Researcher: The target is a bacterial TetR family transcriptional regulator: MRTSNKTKILDAAVRVINRDGVRAVTFESVSSESGLTRGGLLYHFPSREALLRGIDEHLVQAWEASMQQLLDVPAGQASAVERHAAYMRVSAHSATRAELIFMLESVQPDSDVAPWSEAMARWAPPPPRSGEADPAVWDNFIARLAADGLWVYEGMYNGRIDEDVRAGIAQRLMAMLRAQAE

The starting design is a 65-residue minibinder: SDPEDAAIGHSSFFGALEIKKNGASKAQIRRVIRLLEFNKKRTKDEELKRLIKKVIEFLKKMLEK

A model of the two together, with the target as the first chain:
Amino acid sequence: MRTSNKTKILDAAVRVINRDGVRAVTFESVSSESGLTRGGLLYHFPSREALLRGIDEHLVQAWEASMQQLLDVPAGQASAVERHAAYMRVSAHSATRAELIFMLESVQPDSDVAPWSEAMARWAPPPPRSGEADPAVWDNFIARLAADGLWVYEGMYNGRIDEDVRAGIAQRLMAMLRAQAE
Amino acid sequence: SDPEDAAIGHSSFFGALEIKKNGASKAQIRRVIRLLEFNKKRTKDEELKRLIKKVIEFLKKMLEK
Repeated sequence: MRTSNKTKILDAAVRVINRDGVRAVTFESVSSESGLTRGGLLYHFPSREALLRGIDEHLVQAWEASMQQLLDVPAGQASAVERHAAYMRVSAHSATRAELIFMLESVQPDSDVAPWSEAMARWAPPPPRSGEADPAVWDNFIARLAADGLWVYEGMYNGRIDEDVRAGIAQRLMAMLRAQAE
Repeated sequence: SDPEDAAIGHSSFFGALEIKKNGASKAQIRRVIRLLEFNKKRTKDEELKRLIKKVIEFLKKMLEK
């Protein structure tokens, strides 16, 4: 399957960010990394701001795709517990530098949180509302909190958790999940 | 004590996102600020430190209301 030039540009930009940080993202650095001309980049992304927005959307889409490929059916046809389990399993793969940077950017006053928050709402167990009676809603959210912690641990805390331990934690979080009342 | 407090501490990042989206009590905002200050001290990545600092300033501004 052939990768579009737009995707090649965005993949290259993510490599630059993961290696050198977001300040290193320029039309020159991404042109060099992607092997495409500056004109080719400008055709798809007419400004640095457009490129950064494209990277953010690309990261969210890739993150969501990693959960989607764990399902046998499209997400809209999967049960809530199946989507929640995919969320737990993906948490075993530490967040990349680019993912952490762009998620932090989304919290800024002038930024749009919607792409990340909407994707998380599709897959992650939601918080219980006040007075929630279903123990599954509580337990699933507790598992989600742990999964979030696992995902950011190495990048945020300069710590290490061996891959087999991360997989084991994610497996235990998946085992905590319960079907919610319909 | 709550055994999930450690998980909440590690997910203070997502807590900031939730506060921005849905708001929170002043006590909850202060808790997330404390966790982010801890994260900032431990993070070696200078770009992430800078961004965490900006998120903390945003949350502190919310407390002033």

What does the site look like?

Modeller: All structures and binding outcomes here are computed, not measured in an assay. The site is mostly helical, with a nonpolar surface formed by target L100, M103, L104, V107 and M156, alongside the charged R23, R97 and E105. The binder covers it with helices 2, 3 and 4 and the loop before helix 4.

Researcher: The starting design is our first parent sequence. What do D45Q and R50Q do to it?

Modeller: They are predicted to impair binding. Binder D45, in the loop, forms a salt bridge with target R97, while binder R50 on helix 4 lies near the like-charged target R23. Losing the bridge may outweigh any relief from repulsion, but the variant cannot be placed reliably, and the two effects are not separable.

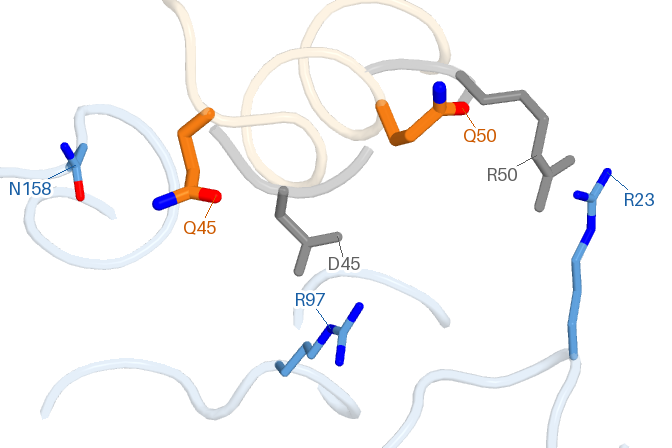
D45Q and R50Q are laid onto the earlier pose, with old side chains gray, new ones orange, and target R23, R97 and N158 blue. Only one of the repeated predictions is pictured each time, with dashes for its possible hydrogen bonds; the text goes by what most predictions agree on, which may be fewer bonds.

Researcher: How about F14P with F58N?

Modeller: That pair underperforms in silico. Binder F14 on helix 2 nestles against target M103, M120, D148 and W151, and binder F58 on helix 4 covers target V107 and P109. No trustworthy complex emerges. Both rings are removed, and proline tends to disrupt helices, so either replacement could be responsible.

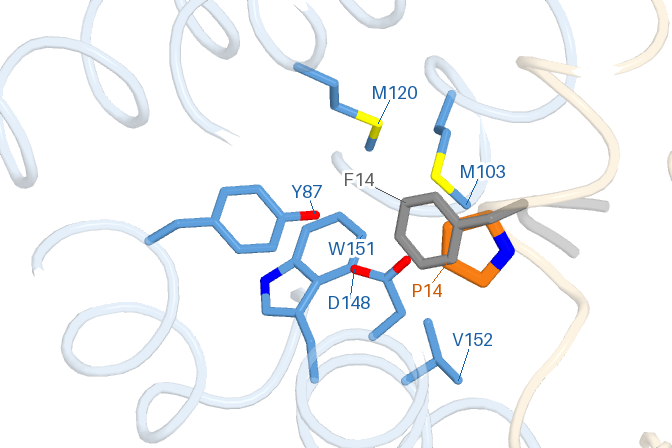
F14P is shown with target M103, M120, D148 and W151.

Researcher: What happens with L17I on helix 2?

Modeller: The modelled interaction gets stronger, and I17 enters the parent sequence. Leucine touches target V107 and V113, whereas isoleucine keeps V113 and reaches M103, S117 and M120. Its branching probably suits this patch better, even though binder T43 and I52 lose their contacts with target M156.

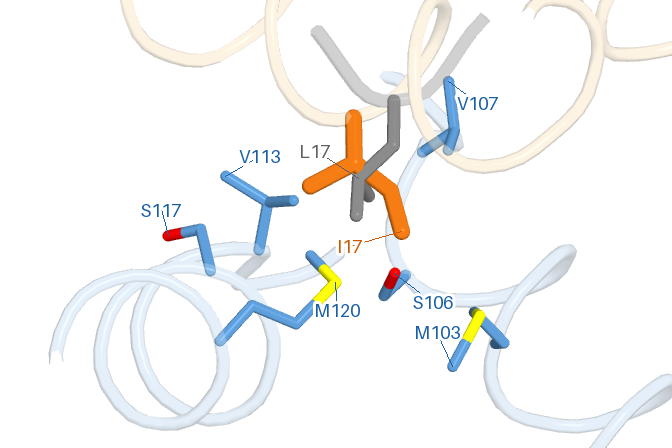
L17I appears among target M103, V107, V113, S117 and M120.

Researcher: And L35Q together with F58Y?

Modeller: This step is predicted to be beneficial, so both are carried forward. Binder position 35 on helix 3 has no stable target contact before or after, and Y58 rests on target V107 and P109 as phenylalanine does. Binder N39 gains a hydrogen bond to target Y157, but the local contacts do not reveal which replacement helps.

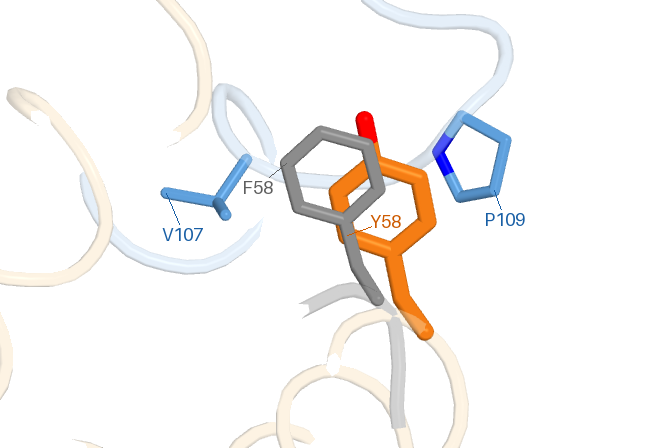
F58Y is drawn beside target V107 and P109.

Researcher: What does E4Q do on helix 1?

Modeller: It is predicted to be neutral, and the parent sequence stays as it is. Neither side chain engages the target steadily. Binder P3 picks up a contact with target R129, to no evident effect.

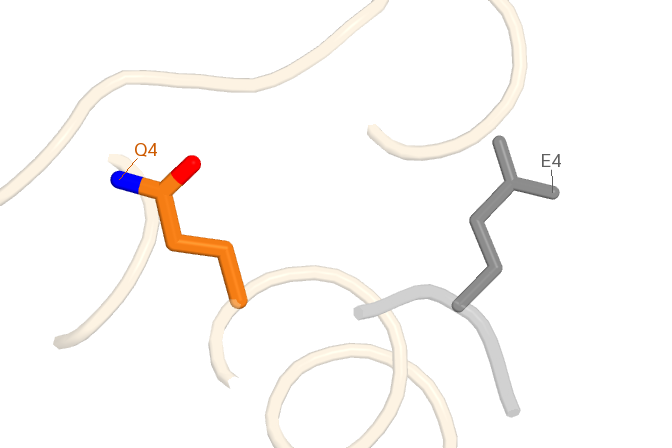
E4Q is shown with the old binder laid onto the new pose and no target residue near enough to draw.

Researcher: Suppose E4Q comes with H10S.

Modeller: That variant is more likely to bind, by the model, and both replacements are kept. Binder Q4 still has no lasting contact. In a binder loop, H10 leans on target L145, which serine only grazes, and binder E47 gains a salt bridge with target R23. Since E4Q alone changes little, H10S seems to make the difference, perhaps because a smaller residue lets the binder settle differently.

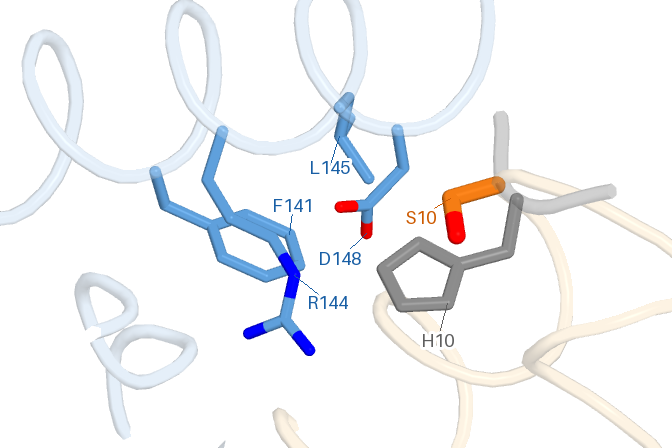
H10S is pictured with target F141, R144, L145 and D148.

Researcher: What comes of F13A with F38I?

Modeller: The modelled interaction gets much weaker, and the pair is dropped. Binder F13 on helix 2 spans target L100, M103, L104, V152 and M156, while alanine reaches only M103. On binder helix 3, I38 loses the contact F38 makes with target Y157. This parent sequence apparently cannot make up for the lost nonpolar packing.

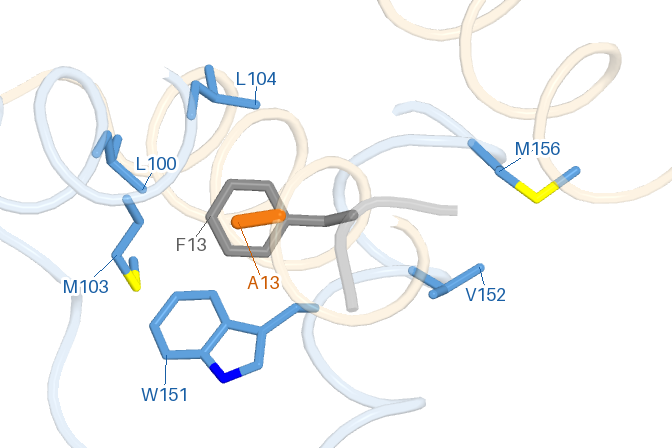
F13A is shown against target L100, M103, L104, V152 and M156.

Researcher: And F13A with E64K?

Modeller: It is predicted to be strongly deleterious, so neither is kept. Binder E64 on helix 4 has no steady target partner, and the variant's placement is too uncertain to describe. The replacement shared with the previous step is F13A, which points to the missing ring as the likely cause here.

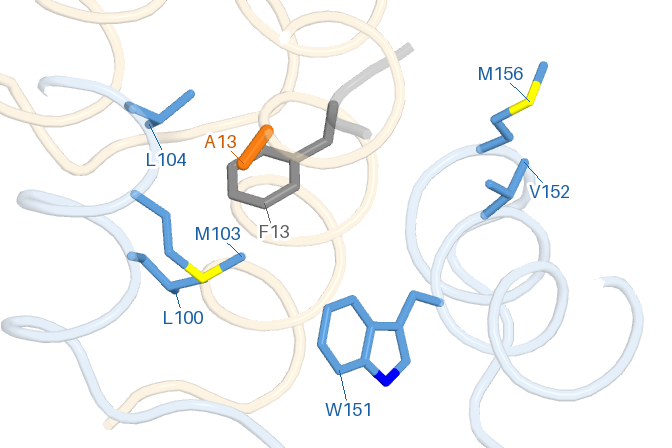
F13A is drawn with target L100, M103, L104, W151, V152 and M156.

Researcher: How do K44L and L51V fare?

Modeller: They outperform the parent sequence in silico and become part of it. Binder loop position 44 touches target N158 either way. On helix 4, V51 keeps target L104 and E105 but gives up I101. Binder F13 now reaches target W151, binder L48 meets target M156, and binder K54 forms a salt bridge with target E105. Binder A16 loses target V107, and the bridge from binder E47 to target R23 goes. The shorter valine may let the helix reseat.

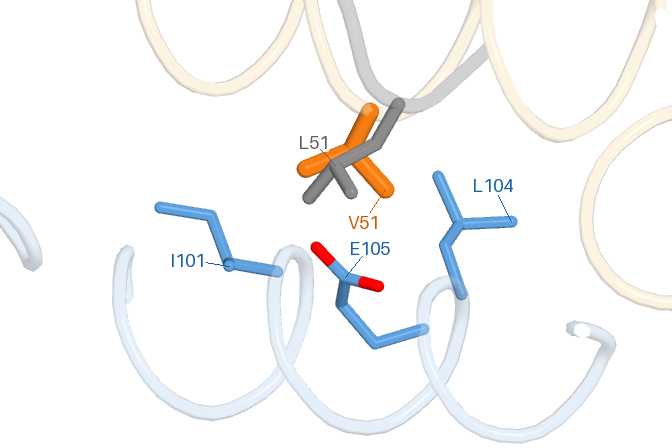
L51V appears beside target I101, L104 and E105.

Researcher: What if V51L restores the leucine alone?

Modeller: That is predicted to impair binding, so valine stays. Leucine regains target I101, and binder P3 and A16 pick up target W138 and V107, respectively. However, the contacts just gained by binder F13, L48 and K54 disappear. This isolates a benefit from valine, plausibly through how its neighbours fit.

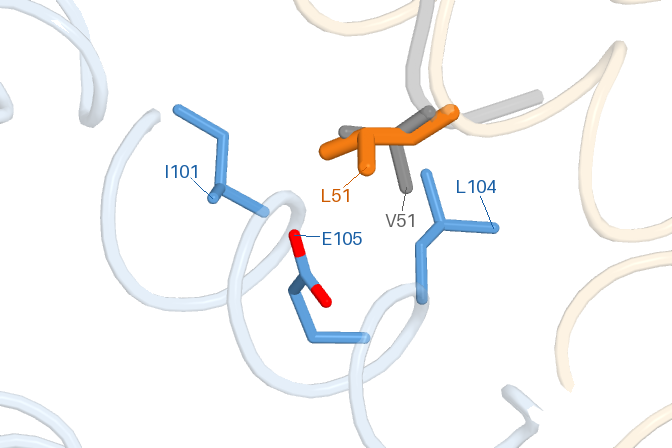
V51L is shown with target I101, L104 and E105.

Researcher: And V51L combined with F38I?

Modeller: By the model, this variant is less likely to bind, and it is set aside. Binder L51 again touches target I101, with the same losses at binder F13, L48 and K54. Binder I38 lets go of target Y157, although binder N39 gains a hydrogen bond to it. The leucine could account for the decline by itself.

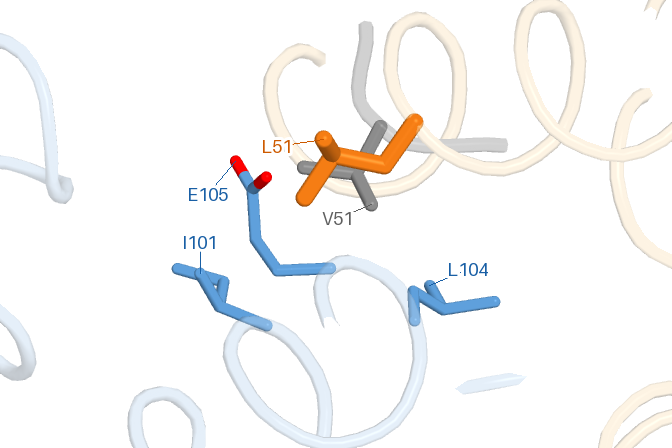
V51L is drawn near target I101, L104 and E105.

Researcher: What about F13D and A16V, both on helix 2?

Modeller: They underperform badly in silico and are discarded. Binder F13 sits in the nonpolar patch around target L104 and M156, and binder A16 just brushes target V107. Without a dependable structure, I can only infer that burying aspartate's charge there is costly. Valine, a poorer helix former than alanine, may contribute.

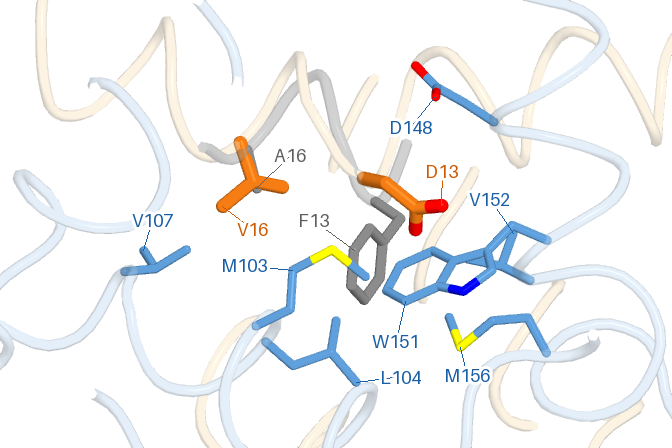
F13D and A16V are pictured with target M103, L104, V107, W151 and M156.

Researcher: What does F38I do by itself?

Modeller: Predicted binding is about unchanged, so the parent sequence keeps F38. Isoleucine makes no persistent contact in place of the ring's with target Y157, which suggests that this contact contributes little here.

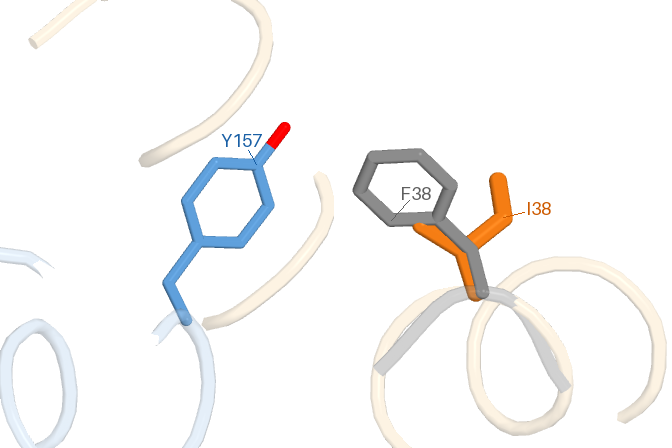
F38I is shown beside target Y157.

Researcher: And F13A with F38I on the current parent sequence?

Modeller: Now the pair is predicted to improve binding, and both are adopted. Binder A13 retains only target L104 from the ring's broad patch, while binder I38 does rest against target Y157. Binder A16 and I17 gain target V107 and S117, respectively, and binder N39 hydrogen-bonds to target Y157.

Because F38I alone is neutral, F13A makes the difference, at least alongside I38. The same pair is strongly deleterious in the predictions before K44L and L51V, so its effect depends on that background. Perhaps the reseated binder can close in once the ring is gone.

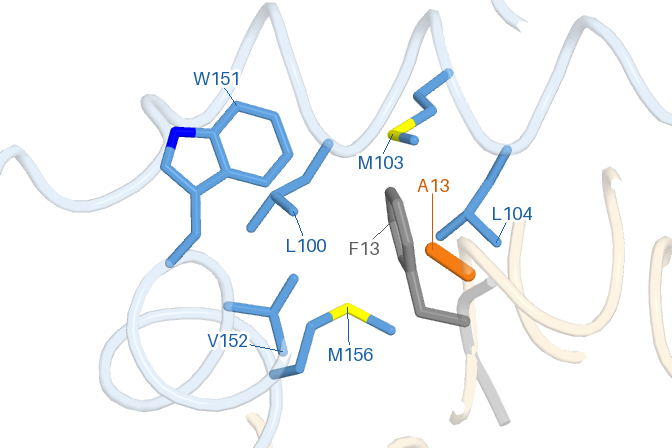
F13A appears with target L100, M103, L104, W151, V152 and M156.

Researcher: What follows from K20E and L48F?

Modeller: The model makes binding far less likely, and neither is carried forward. Binder K20 on helix 2 hydrogen-bonds to the backbone of target S106, V107, Q108 and S111. Binder L48 on helix 4 fits against target L100, I101 and M156. Glutamate cannot donate those bonds, and phenylalanine may be too bulky, but no credible arrangement emerges to check either idea.

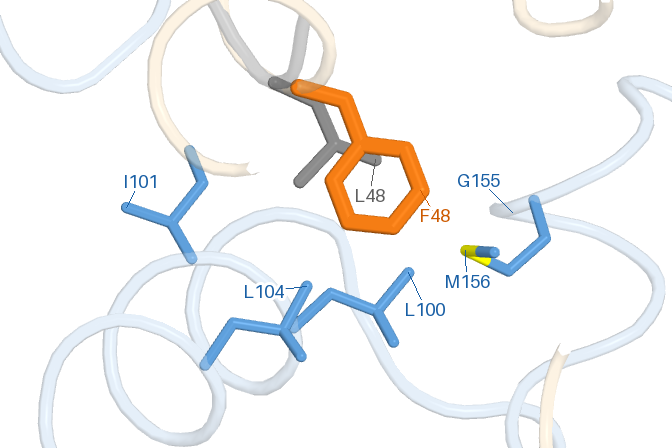
L48F is drawn among target L100, I101, L104, G155 and M156.

Researcher: How about the loop replacements S12W and L44S?

Modeller: The modelled interaction weakens sharply, so the parent sequence stands. Binder S12 skims target V152, M156 and Y157, whereas tryptophan finds no stable contact. Binder S44 exchanges leucine's packing on target N158 for hydrogen bonds, and binder R42 bonds there too. Meanwhile binder F14 loses target V152, and binder I38's packing and N39's hydrogen bond with target Y157 vanish. The bulky ring may displace this region, though neither replacement is isolated.

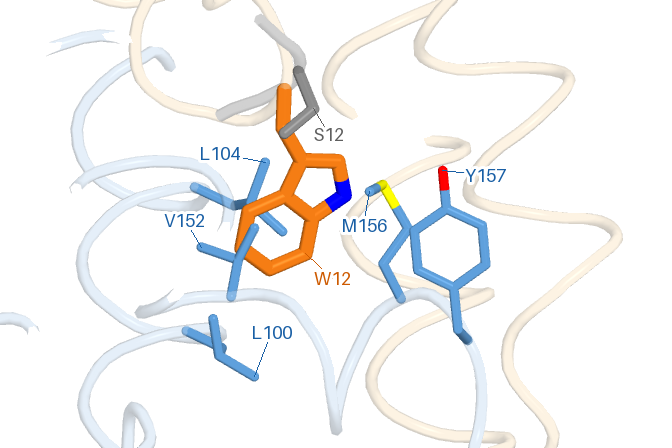
S12W is shown with target L100, L104, V152, M156 and Y157.

Researcher: Which design comes out best overall?

Modeller: The one carrying E4Q, H10S, F13A, L17I, L35Q, F38I, K44L, L51V and F58Y. It far outperforms the start in silico, with a confidently predicted interface: SDPQDAAIGSSSAFGAIEIKKNGASKAQIRRVIRQLEINKKRTLDEELKRVIKKVIEYLKKMLEK

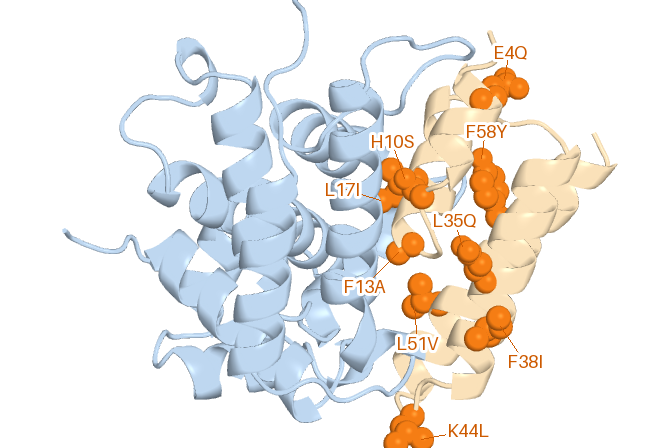
The whole final complex shows the target in pale blue, the binder in pale orange, and side chains that differ from the start as orange spheres.

Researcher: So what does this target want from a binder?

Modeller: The predictions favor nonpolar packing from helices 2 and 4. That means an aromatic at binder 14 against target M120 and W151, isoleucine at 17 by target M103 and V113, leucine at 48 on target L100 and I101, and an aromatic at 58 over target V107 and P109. Around these, they favor keeping binder K20 for the target backbone, D45 for target R97, N39 for target Y157 and K54 for target E105. Apart from I17, these preferences rest on contacts or paired replacements.

They also favor smaller side chains in places: serine at binder 10, valine at 51, and alanine at 13, the last only seen to help alongside I38, L44 and V51. With the caution due to paired replacements, they argue against acidic residues at binder 13 or 20, proline at 14, and bulky rings at 12 or 48.